# Minibinder variants against an Enterobacterales acyl carrier protein

The binder covers a largely helical surface of an acyl carrier protein from Enterobacterales. Exposed valine, isoleucine and phenylalanine side chains lie among acidic residues, beside a loop that presents a lysine, a glutamate and accessible backbone groups.

Target sequence: MNSSFSDGDTLNKEQNTTHQMRREARIRDILIDCLGCDEQDITPEKHLVDDLYADSVALIDMVIMISEKFKIEMTEKDFMHINTVKDLYRWTENHFQ

Starting minibinder, 81 residues: PREMMRYVRKAMKIGRDIGNPEFVRFLERIMERLEEVEAEEDEEAGEELAKGVANGLRILLAVAAKQDPKVRKRLEELAAQ

Predicted complex (target, then binder):
């Protein structure tokens, strides 16, 4: 008898782990370029503003680079709900899945 | 990208008027990237950069307009041109 609990991790990770790892690495490179932080500090639970110290200009530069590199558009509504690195990973994953 | 460069120049005037040099420096970097892409004549790269810049500026201006009436008024003037 299998419960729905066993499917919880599937919602966070698609079947193609290698592609997701590659996307997350590209996002970390963008964050390094925009924020000047160390890659070691970029973990999923980190808050872009409070923990990685992004300011308004850096966040917009991030949006420009993501739009350019992934060829996707972020809405103002999406931007307002992206607070952590994990939020950003999920947002990009949803557009490629 | 030429239309986007014109828009970015207008935004730089707003940044200087409100005394935000960080904004102006950021927009200068954006202008340099747009000029480089235009000079390379890579039409696809130029289109993608212009789309990204449009996306980022739209969000930036929407957030700024909610926080500062002077910025909102200046943006409304720019949009009317």
């Amino acid at each position: 008898m299998n419960s729905s609990f066993s499917d919880g991790d599937t919602l966070n990770k698609e079947q193609n782990t290698t592609h997701q790892m590659r996307r997350e690495a590209r996002i970390r490179d963008i964050l390094i370029d925009c924020l000047g932080c160390d890659e070691q500090d970029i973990t999923p639970e980190k808050h872009l503003v409070d923990d990685l110290y992004a300011d308004s200009v850096a966040l917009i530069d991030m949006v420009i680079m993501i739009s350019e590199k992934f060829k996707i558009e972020m809405t103002e509504k999406d931007f307002m709900h992206i607070n952590t690195v994990k939020d950003l990973y999920r947002w990009t994953e949803n557009h490629f899945q | 990208p030429r239309e986007m460069m014109r828009y970015v120049r207008k935004a730089m005037k707003i940044g200087r008027d409100i005394g935000n040099p960080e904004f102006v420096r950021f927009l200068e970097r954006i202008m340099e990237r747009l000029e480089e892409v235009e000079a390379e004549e890579d039409e696809e790269a130029g289109e993608e950069l212009a789309k990204g810049v449009a996306n980022g500026l739209r969000i930036l201006l929407a957030v700024a307009a909610k926080q500062d009436p002077k910025v909102r008024k200046r943006l409304e003037e720019l949009a009317a041109q």

All structures are computed, and each effect comes from comparing predicted interfaces rather than from measurement. The binder meets the target through its second and third helices. Each mutant is built from, and compared with, the incumbent, meaning the best design at that point. Target residues are labeled as such; all others belong to the binder.

## Helix 3 and the target loop

R58E reverses the charge of a helix 3 arginine that forms a salt bridge with target E73. With this change present, the binder's hold is predicted to loosen greatly. The mutant cannot be placed reliably on the target, plausibly because an attraction to this acidic patch becomes a repulsion.

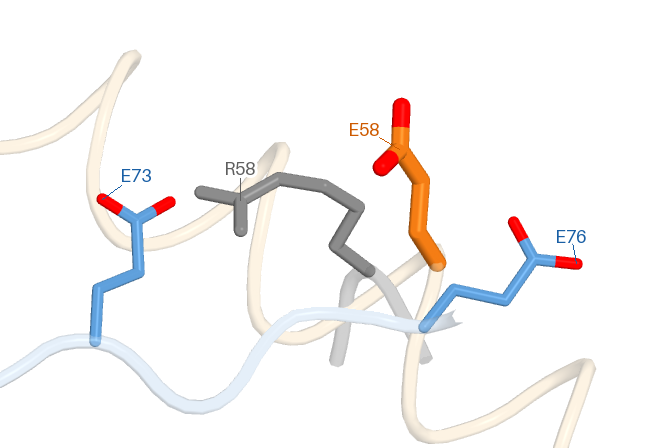
R58E near target E73 and E76, with the old side chain in gray, the new one in orange and target residues in blue. Only one of the repeated predictions is pictured each time, with dashes for its possible hydrogen bonds; some don't hold up in repeat predictions, and the text doesn't count them.

N55A shortens a helix 3 asparagine that rests against target E73 and hydrogen-bonds to the backbone of target M74. Introduced into the binder, it gives a predicted affinity that is severely compromised. No dependable binding mode emerges, probably because a methyl group cannot replace the amide's bond to the loop.

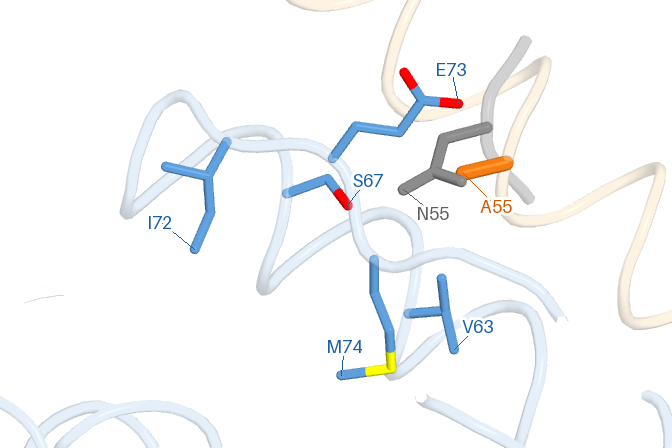
N55A beside target S67, E73 and M74.

K51R replaces a helix 3 lysine that only grazes target S67. Introducing it increases the predicted affinity, and this mutant becomes the incumbent. R51 itself merely brushes target S67, K71 and E73, but E48 gains a salt bridge with target K71 and N55 settles against target S67. The benefit may therefore come indirectly, through better seating of its neighbors.

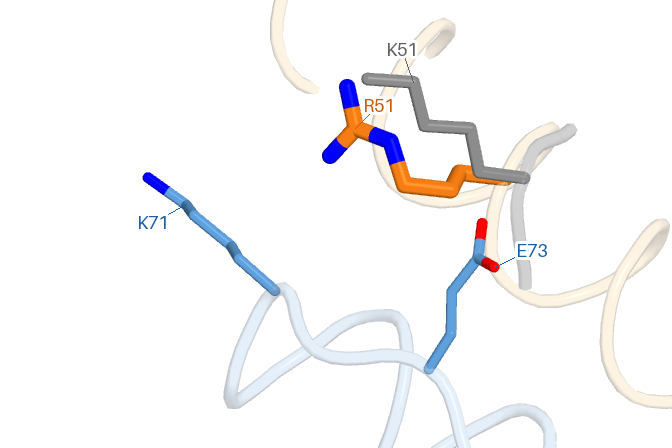
K51R with target K71 and E73.

## Both ends of the binding face

I18T/F26R/E48D alters all three helices. I18 in helix 1 has no persistent partner, F26 in helix 2 lies against target V57, I60 and D61, and E48 in helix 3 pairs with target K71. As modeled, the combination appears to enhance binding greatly, and all three changes join K51R in the incumbent.

R26 hydrogen-bonds to the side chain and backbone of target S56 while still covering target V57 and I60. E22 also bonds to target S56, D48 keeps the salt bridge, and T18 stays out of contact. R33 loses its bridge to target E68, and I59 and L60 leave target I60. Arginine's long stem and polar tip may suit this edge of the hydrophobic patch, although no single change can be credited.

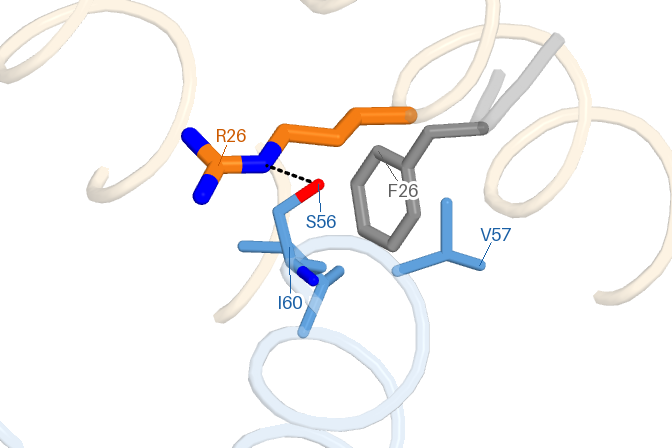
F26R with target S56, V57 and I60, the old binder overlaid on the new pose.

D48S/N55T/K66M replaces three polar residues along helix 3. D48 and K66 pair with target K71 and E76, respectively, while N55 touches target S67 and E73 and bonds to the backbone of target M74. The mutant is expected to bind less avidly than the incumbent. T55 still lies against the loop and M66 reaches target M80, but the hydrogen bond and both salt bridges disappear. The new packing apparently fails to compensate.

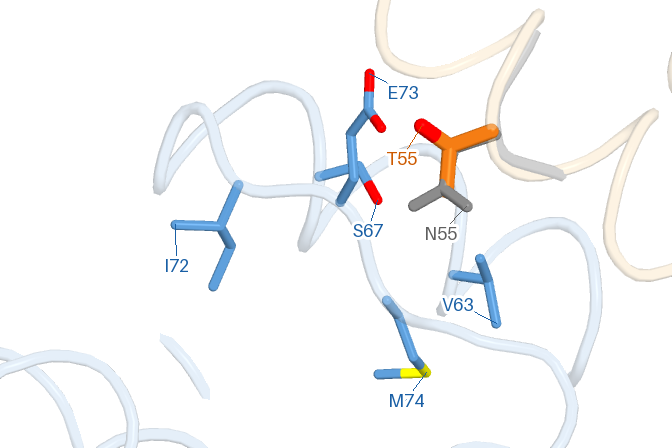
N55T beside target S67, E73 and M74.

In E22N/N55I/A62Y, the outgoing residues are E22, bonded to target S56; N55, bonded to the loop backbone; and A62, set against target E76. Relative to the incumbent, predicted binding deteriorates sharply, leaving no well-defined complex. Isoleucine cannot reproduce the asparagine's hydrogen bond and tyrosine may crowd the interface, but their effects are not separated.

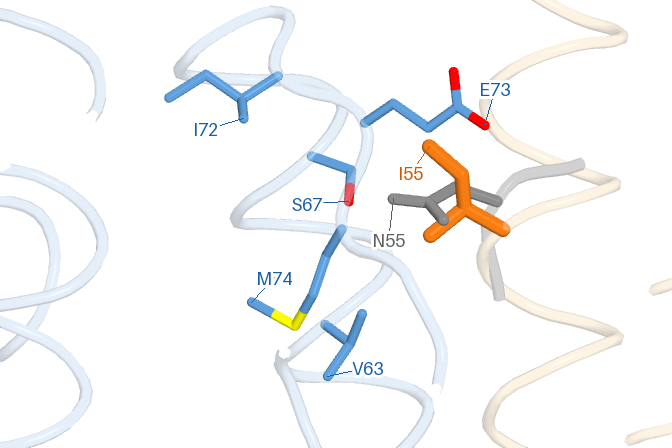
N55I near target S67, I72, E73 and M74.

E22D/R26F/R58E changes both hydrogen-bonding partners of target S56, along with R58, which engages target E73 and the backbone of target M74. With these changes in place, the modeled hold on the target loosens. D22 and E58 have no lasting contacts, F26 lies across target V57, I60, D61 and I64, and R29 loses its salt bridge with target D61. Added hydrophobic contact may help the complex survive R58E here, without making up for the lost polar bonds.

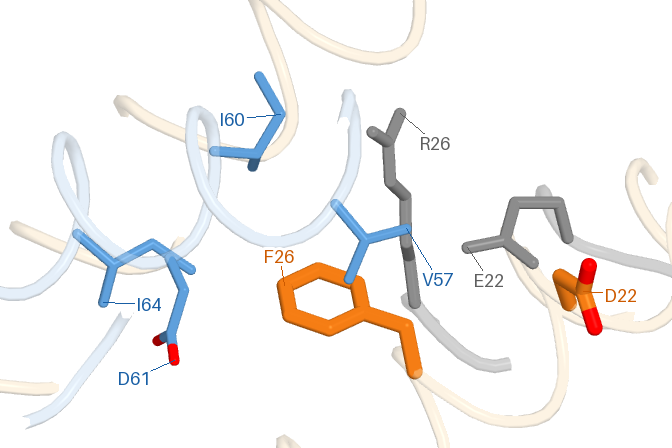
R26F and E22D with target V57, I60, D61 and I64, the old binder overlaid on the new pose.

## The central helical surface and its margins

G46A adds a methyl group at a helix 3 position with no stable target contact. It gives a predicted affinity that is essentially conserved, and is not carried forward. A46 also stays clear of the target, while R58 loses its bond to the backbone of target M74. Alanine generally favors helices, but no advantage shows here.

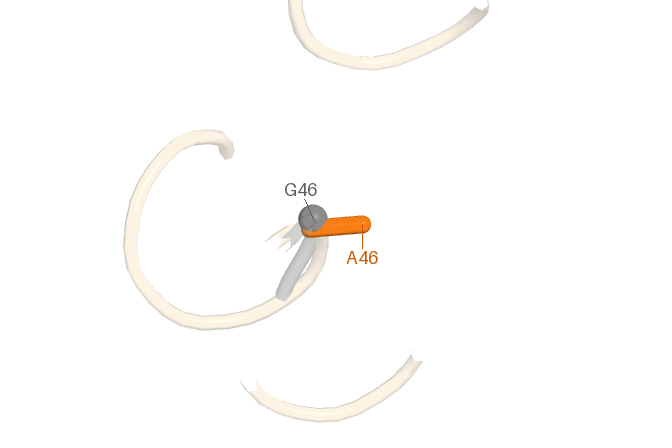
G46A, with no target residue near enough to be drawn.

I59W enlarges a helix 3 residue nestled among target V63, M74, T75 and F79. Introducing it decreases the predicted affinity substantially. W59 reaches target I60 and E76 and hydrogen-bonds to the backbone of target T75, yet binder V63 leaves target F79 and R58 loses its backbone bond. The indole probably makes its own contacts at the expense of its neighbors' fit.

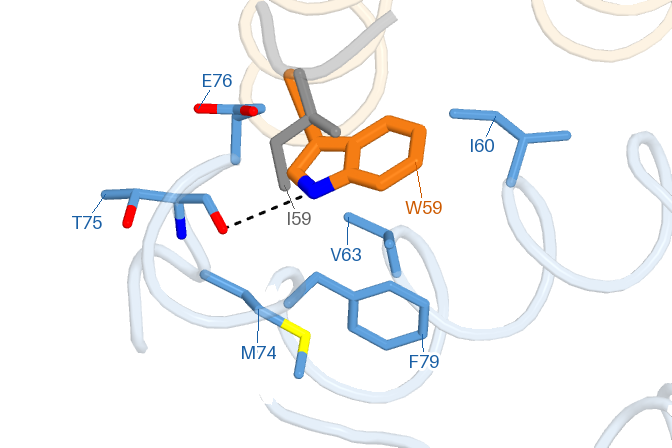
I59W among target I60, V63, M74, T75, E76 and F79.

The change modeled next is R33N, at a helix 2 arginine paired with target D61, and it appears to impair binding severely. N33 only skims target D61 and I64; elsewhere, R26 loses touch with target V57 and R58 with the backbone of target M74. Asparagine likely lacks both the reach and the charge that this acidic partner calls for.

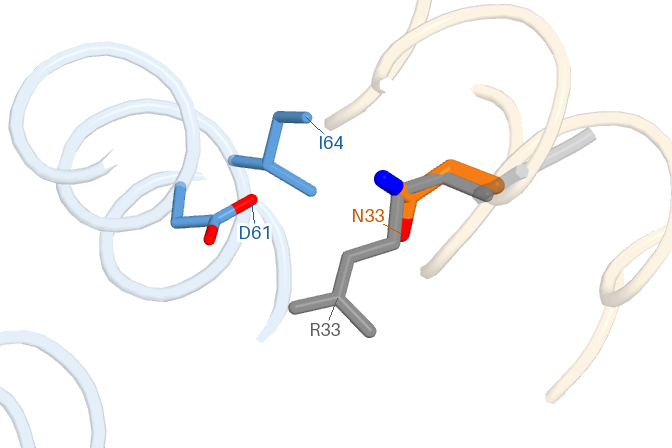
R33N with target D61 and I64.

R29P/R33Y/V63I replaces both arginines paired with target D61 and enlarges the helix 3 valine that meets target F79. This mutant is expected to bind far less avidly than the incumbent. I63 still meets target F79, but P29 and Y33 find no steady partners and the binder shifts, losing some contact with target S56. Loss of the salt bridges is a likely cause, and proline may also distort helix 2.

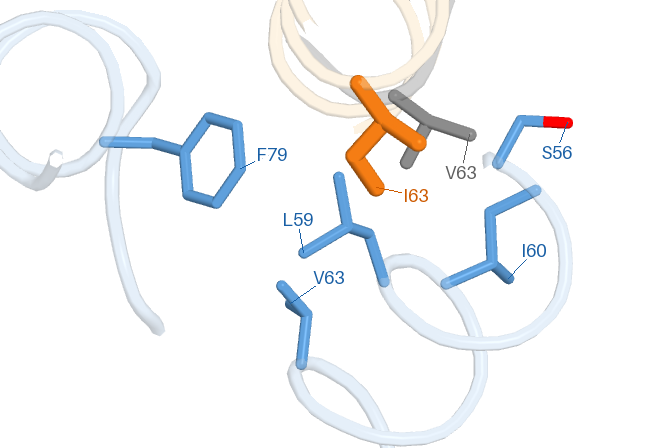
V63I near target I60, V63 and F79, the old binder overlaid on the new pose.

R29K/I59S/V63W changes R29, which contacts target V57 and D61, and the two helix 3 residues that lean on target F79. Against the incumbent, computed binding deteriorates markedly. K29 preserves the arginine's contacts, whereas S59 scarcely reaches target T75 and E76, and W63 has no stable partner. R26 and R58 also lose their bonds to the target backbone. The pattern points more to lost hydrophobic fit than to the lysine.

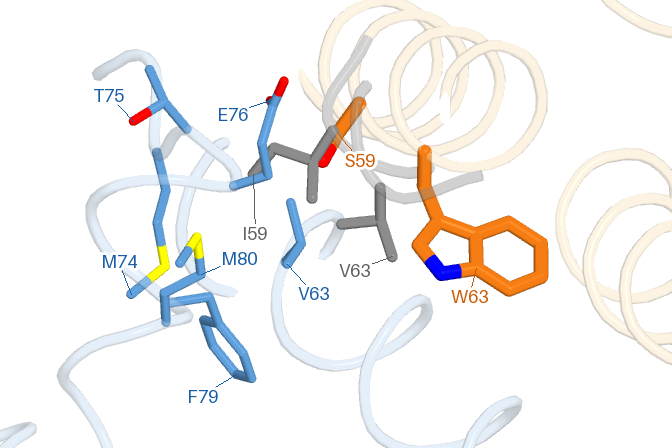
I59S and V63W with target V63, M74, T75, E76, F79 and M80.

R29I/V53F/G56W removes an arginine paired with target D61 and adds two aromatic rings to helix 3. There, V53 lightly touches target I64, and G56 sits just within reach of target I60, V63 and I64. When all three changes are present, the binder's grip is predicted to weaken drastically. No reliable arrangement is found; the rings may hold the helices apart, compounding the loss of charge.

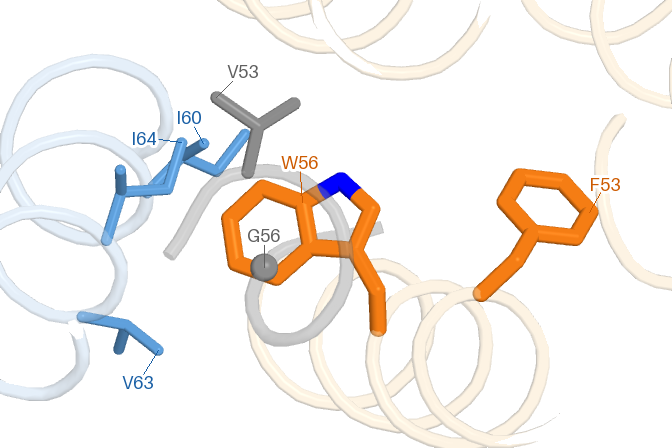
G56W and V53F facing target I60, V63 and I64.

## The loop and its flanking helices

V53I/N55D/I59F alters a light contact with target I64, the amide bonded to target M74, and the isoleucine seated between target V63 and F79. Together these changes give a computed affinity that is heavily compromised, and the binder's position becomes uncertain. Aspartate lacks the amide's hydrogen-bond donor and brings negative charge near target E73, while phenylalanine may be too bulky. Either could contribute.

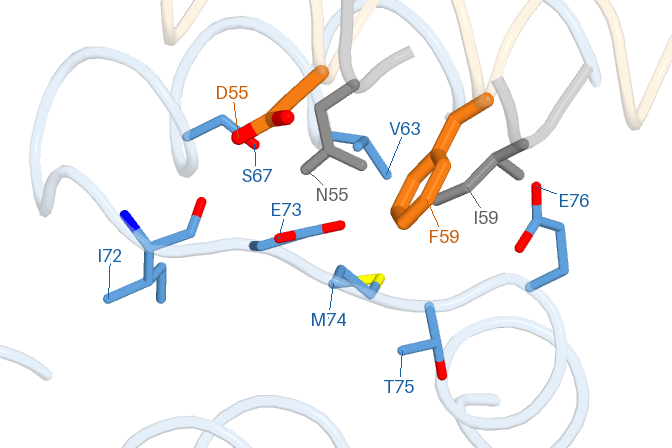
I59F and N55D with target V63, S67, E73, M74 and T75.

D48T removes the helix 3 carboxylate paired with target K71. Introducing it lowers the predicted affinity. T48 rests against target E68 and K71, but the salt bridge is gone, as is the one from E44 to the same lysine. Together with the earlier mutant containing D48S, this suggests that negative charge serves this position better than contact alone.

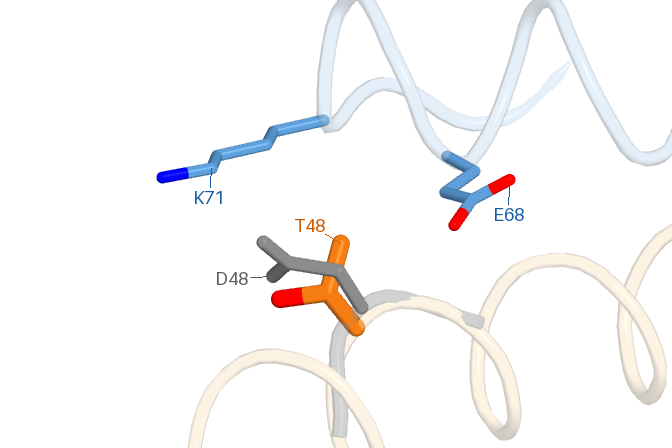
D48T with target E68 and K71.

R29G/N55M/A62R replaces residues that engage target D61, M74 and E76, respectively. In the model, this combination appears to impair binding profoundly, and no trustworthy contacts can be assigned. Glycine cannot form the salt bridge, nor methionine the asparagine's hydrogen bond. Any attraction between R62 and target E76 seems insufficient to offset those losses.

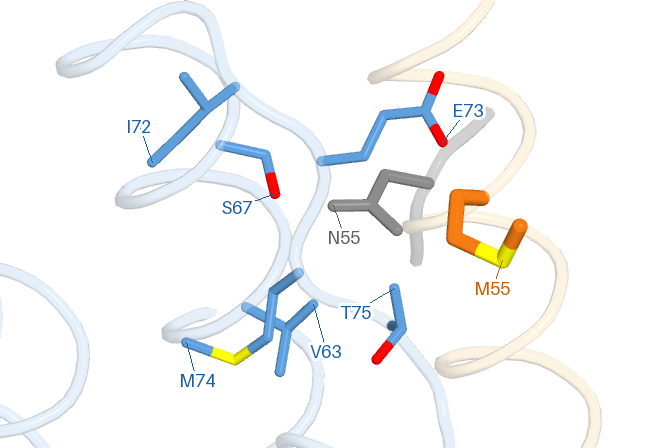
N55M beside target S67, E73, M74 and T75.

## The hydrophobic patch opposite helix 2

R25K/V53I/K66D makes conservative changes at R25 and V53, which graze target V57 and I64, respectively, and reverses the charge of K66, the partner of target E76. The mutant is expected to bind about as well as the incumbent, which is retained. K25 and I53 make fuller contact with their target neighbors, while D66 disengages and R26 loses its bond to the backbone of target S56. Gains and losses may cancel, or the K66 salt bridge may contribute little.

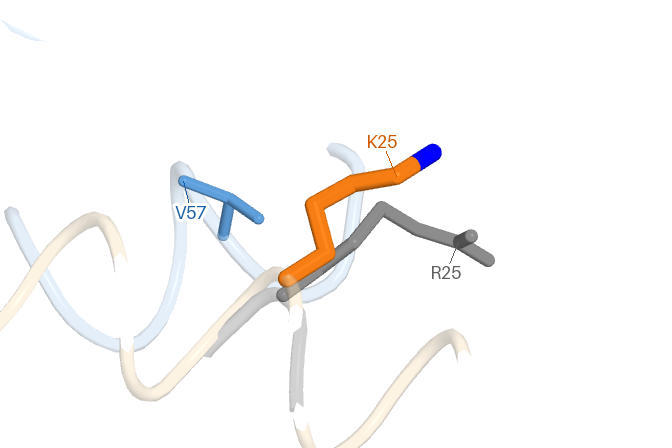
R25K with target V57.

R26K/I30K/R58E changes the arginines bonded to target S56 and E73, together with a helix 2 isoleucine at the fringe of target I60 and I64. Relative to the incumbent, predicted binding falls steeply, with no convincing placement of the binder. R58E is already unfavorable alone in the starting design. In addition, K30 may put charge against a nonpolar surface, and K26 may not reproduce the arginine's hydrogen bonds.

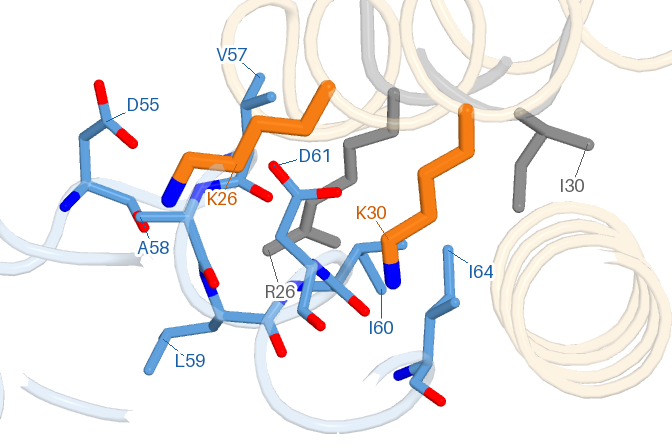
R26K and I30K near target V57, I60, D61 and I64, the mutant overlaid on the earlier design's pose.

R51L/V53R/L60F changes three helix 3 residues with only glancing contacts: R51 with target S67 and K71, V53 with target I64, and L60 with target I60. With this set present, the binder's hold is predicted to loosen greatly. The complex is too uncertain for contacts to explain why, although added charge and bulk beside the target's isoleucines could disturb the fit.

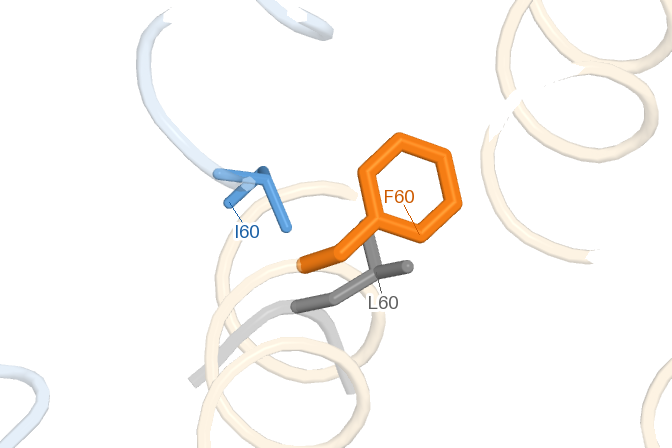
L60F with target I60.

## The interface as a whole

The best design overall is I18T/F26R/E48D/K51R, which is predicted to bind far better than the starting design.

Final sequence: PREMMRYVRKAMKIGRDTGNPEFVRRLERIMERLEEVEAEEDEEAGEDLARGVANGLRILLAVAAKQDPKVRKRLEELAAQ

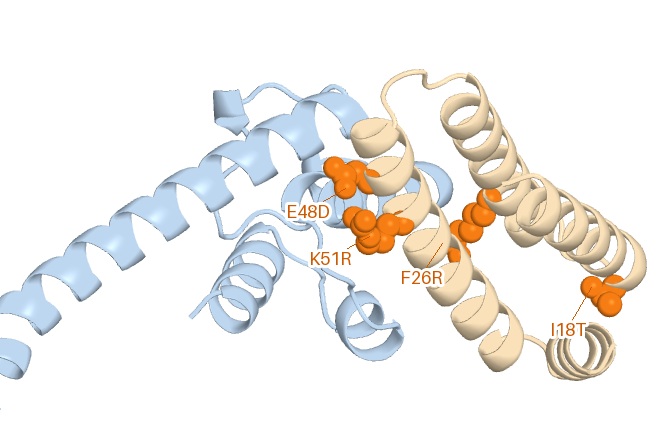
The final complex, with the target in pale blue, the binder in pale orange and side chains that differ from the start as orange spheres.

The predictions favor a closely fitted hydrophobic center bordered by complementary polar groups. On helix 2, they favor long, positive side chains at positions 29 and 33 for target D61. E22 and R26 supply hydrogen bonds to target S56, with the arginine also covering target V57 and I60, although the evidence for positions 22, 26 and 29 comes only from combined changes.

On helix 3, the preferred arrangement has acidic residues at 44 and 48 for target K71, arginine at 51, asparagine at 55 for the backbone of target M74, and arginine at 58 for target E73. Moderately sized aliphatic residues, I59 and V63, suit the surface around target F79. The pairing of K66 with target E76 appears more dispensable.

The predictions disfavor negative charge at 58, loss of the amide at 55, neutral replacements at 33 or 48, and tryptophan at 59. Combined changes also argue, less directly, against proline within helix 2 and very bulky side chains at 53, 56, 60, 62 or 63, where extra volume may keep the surrounding polar groups from reaching their partners.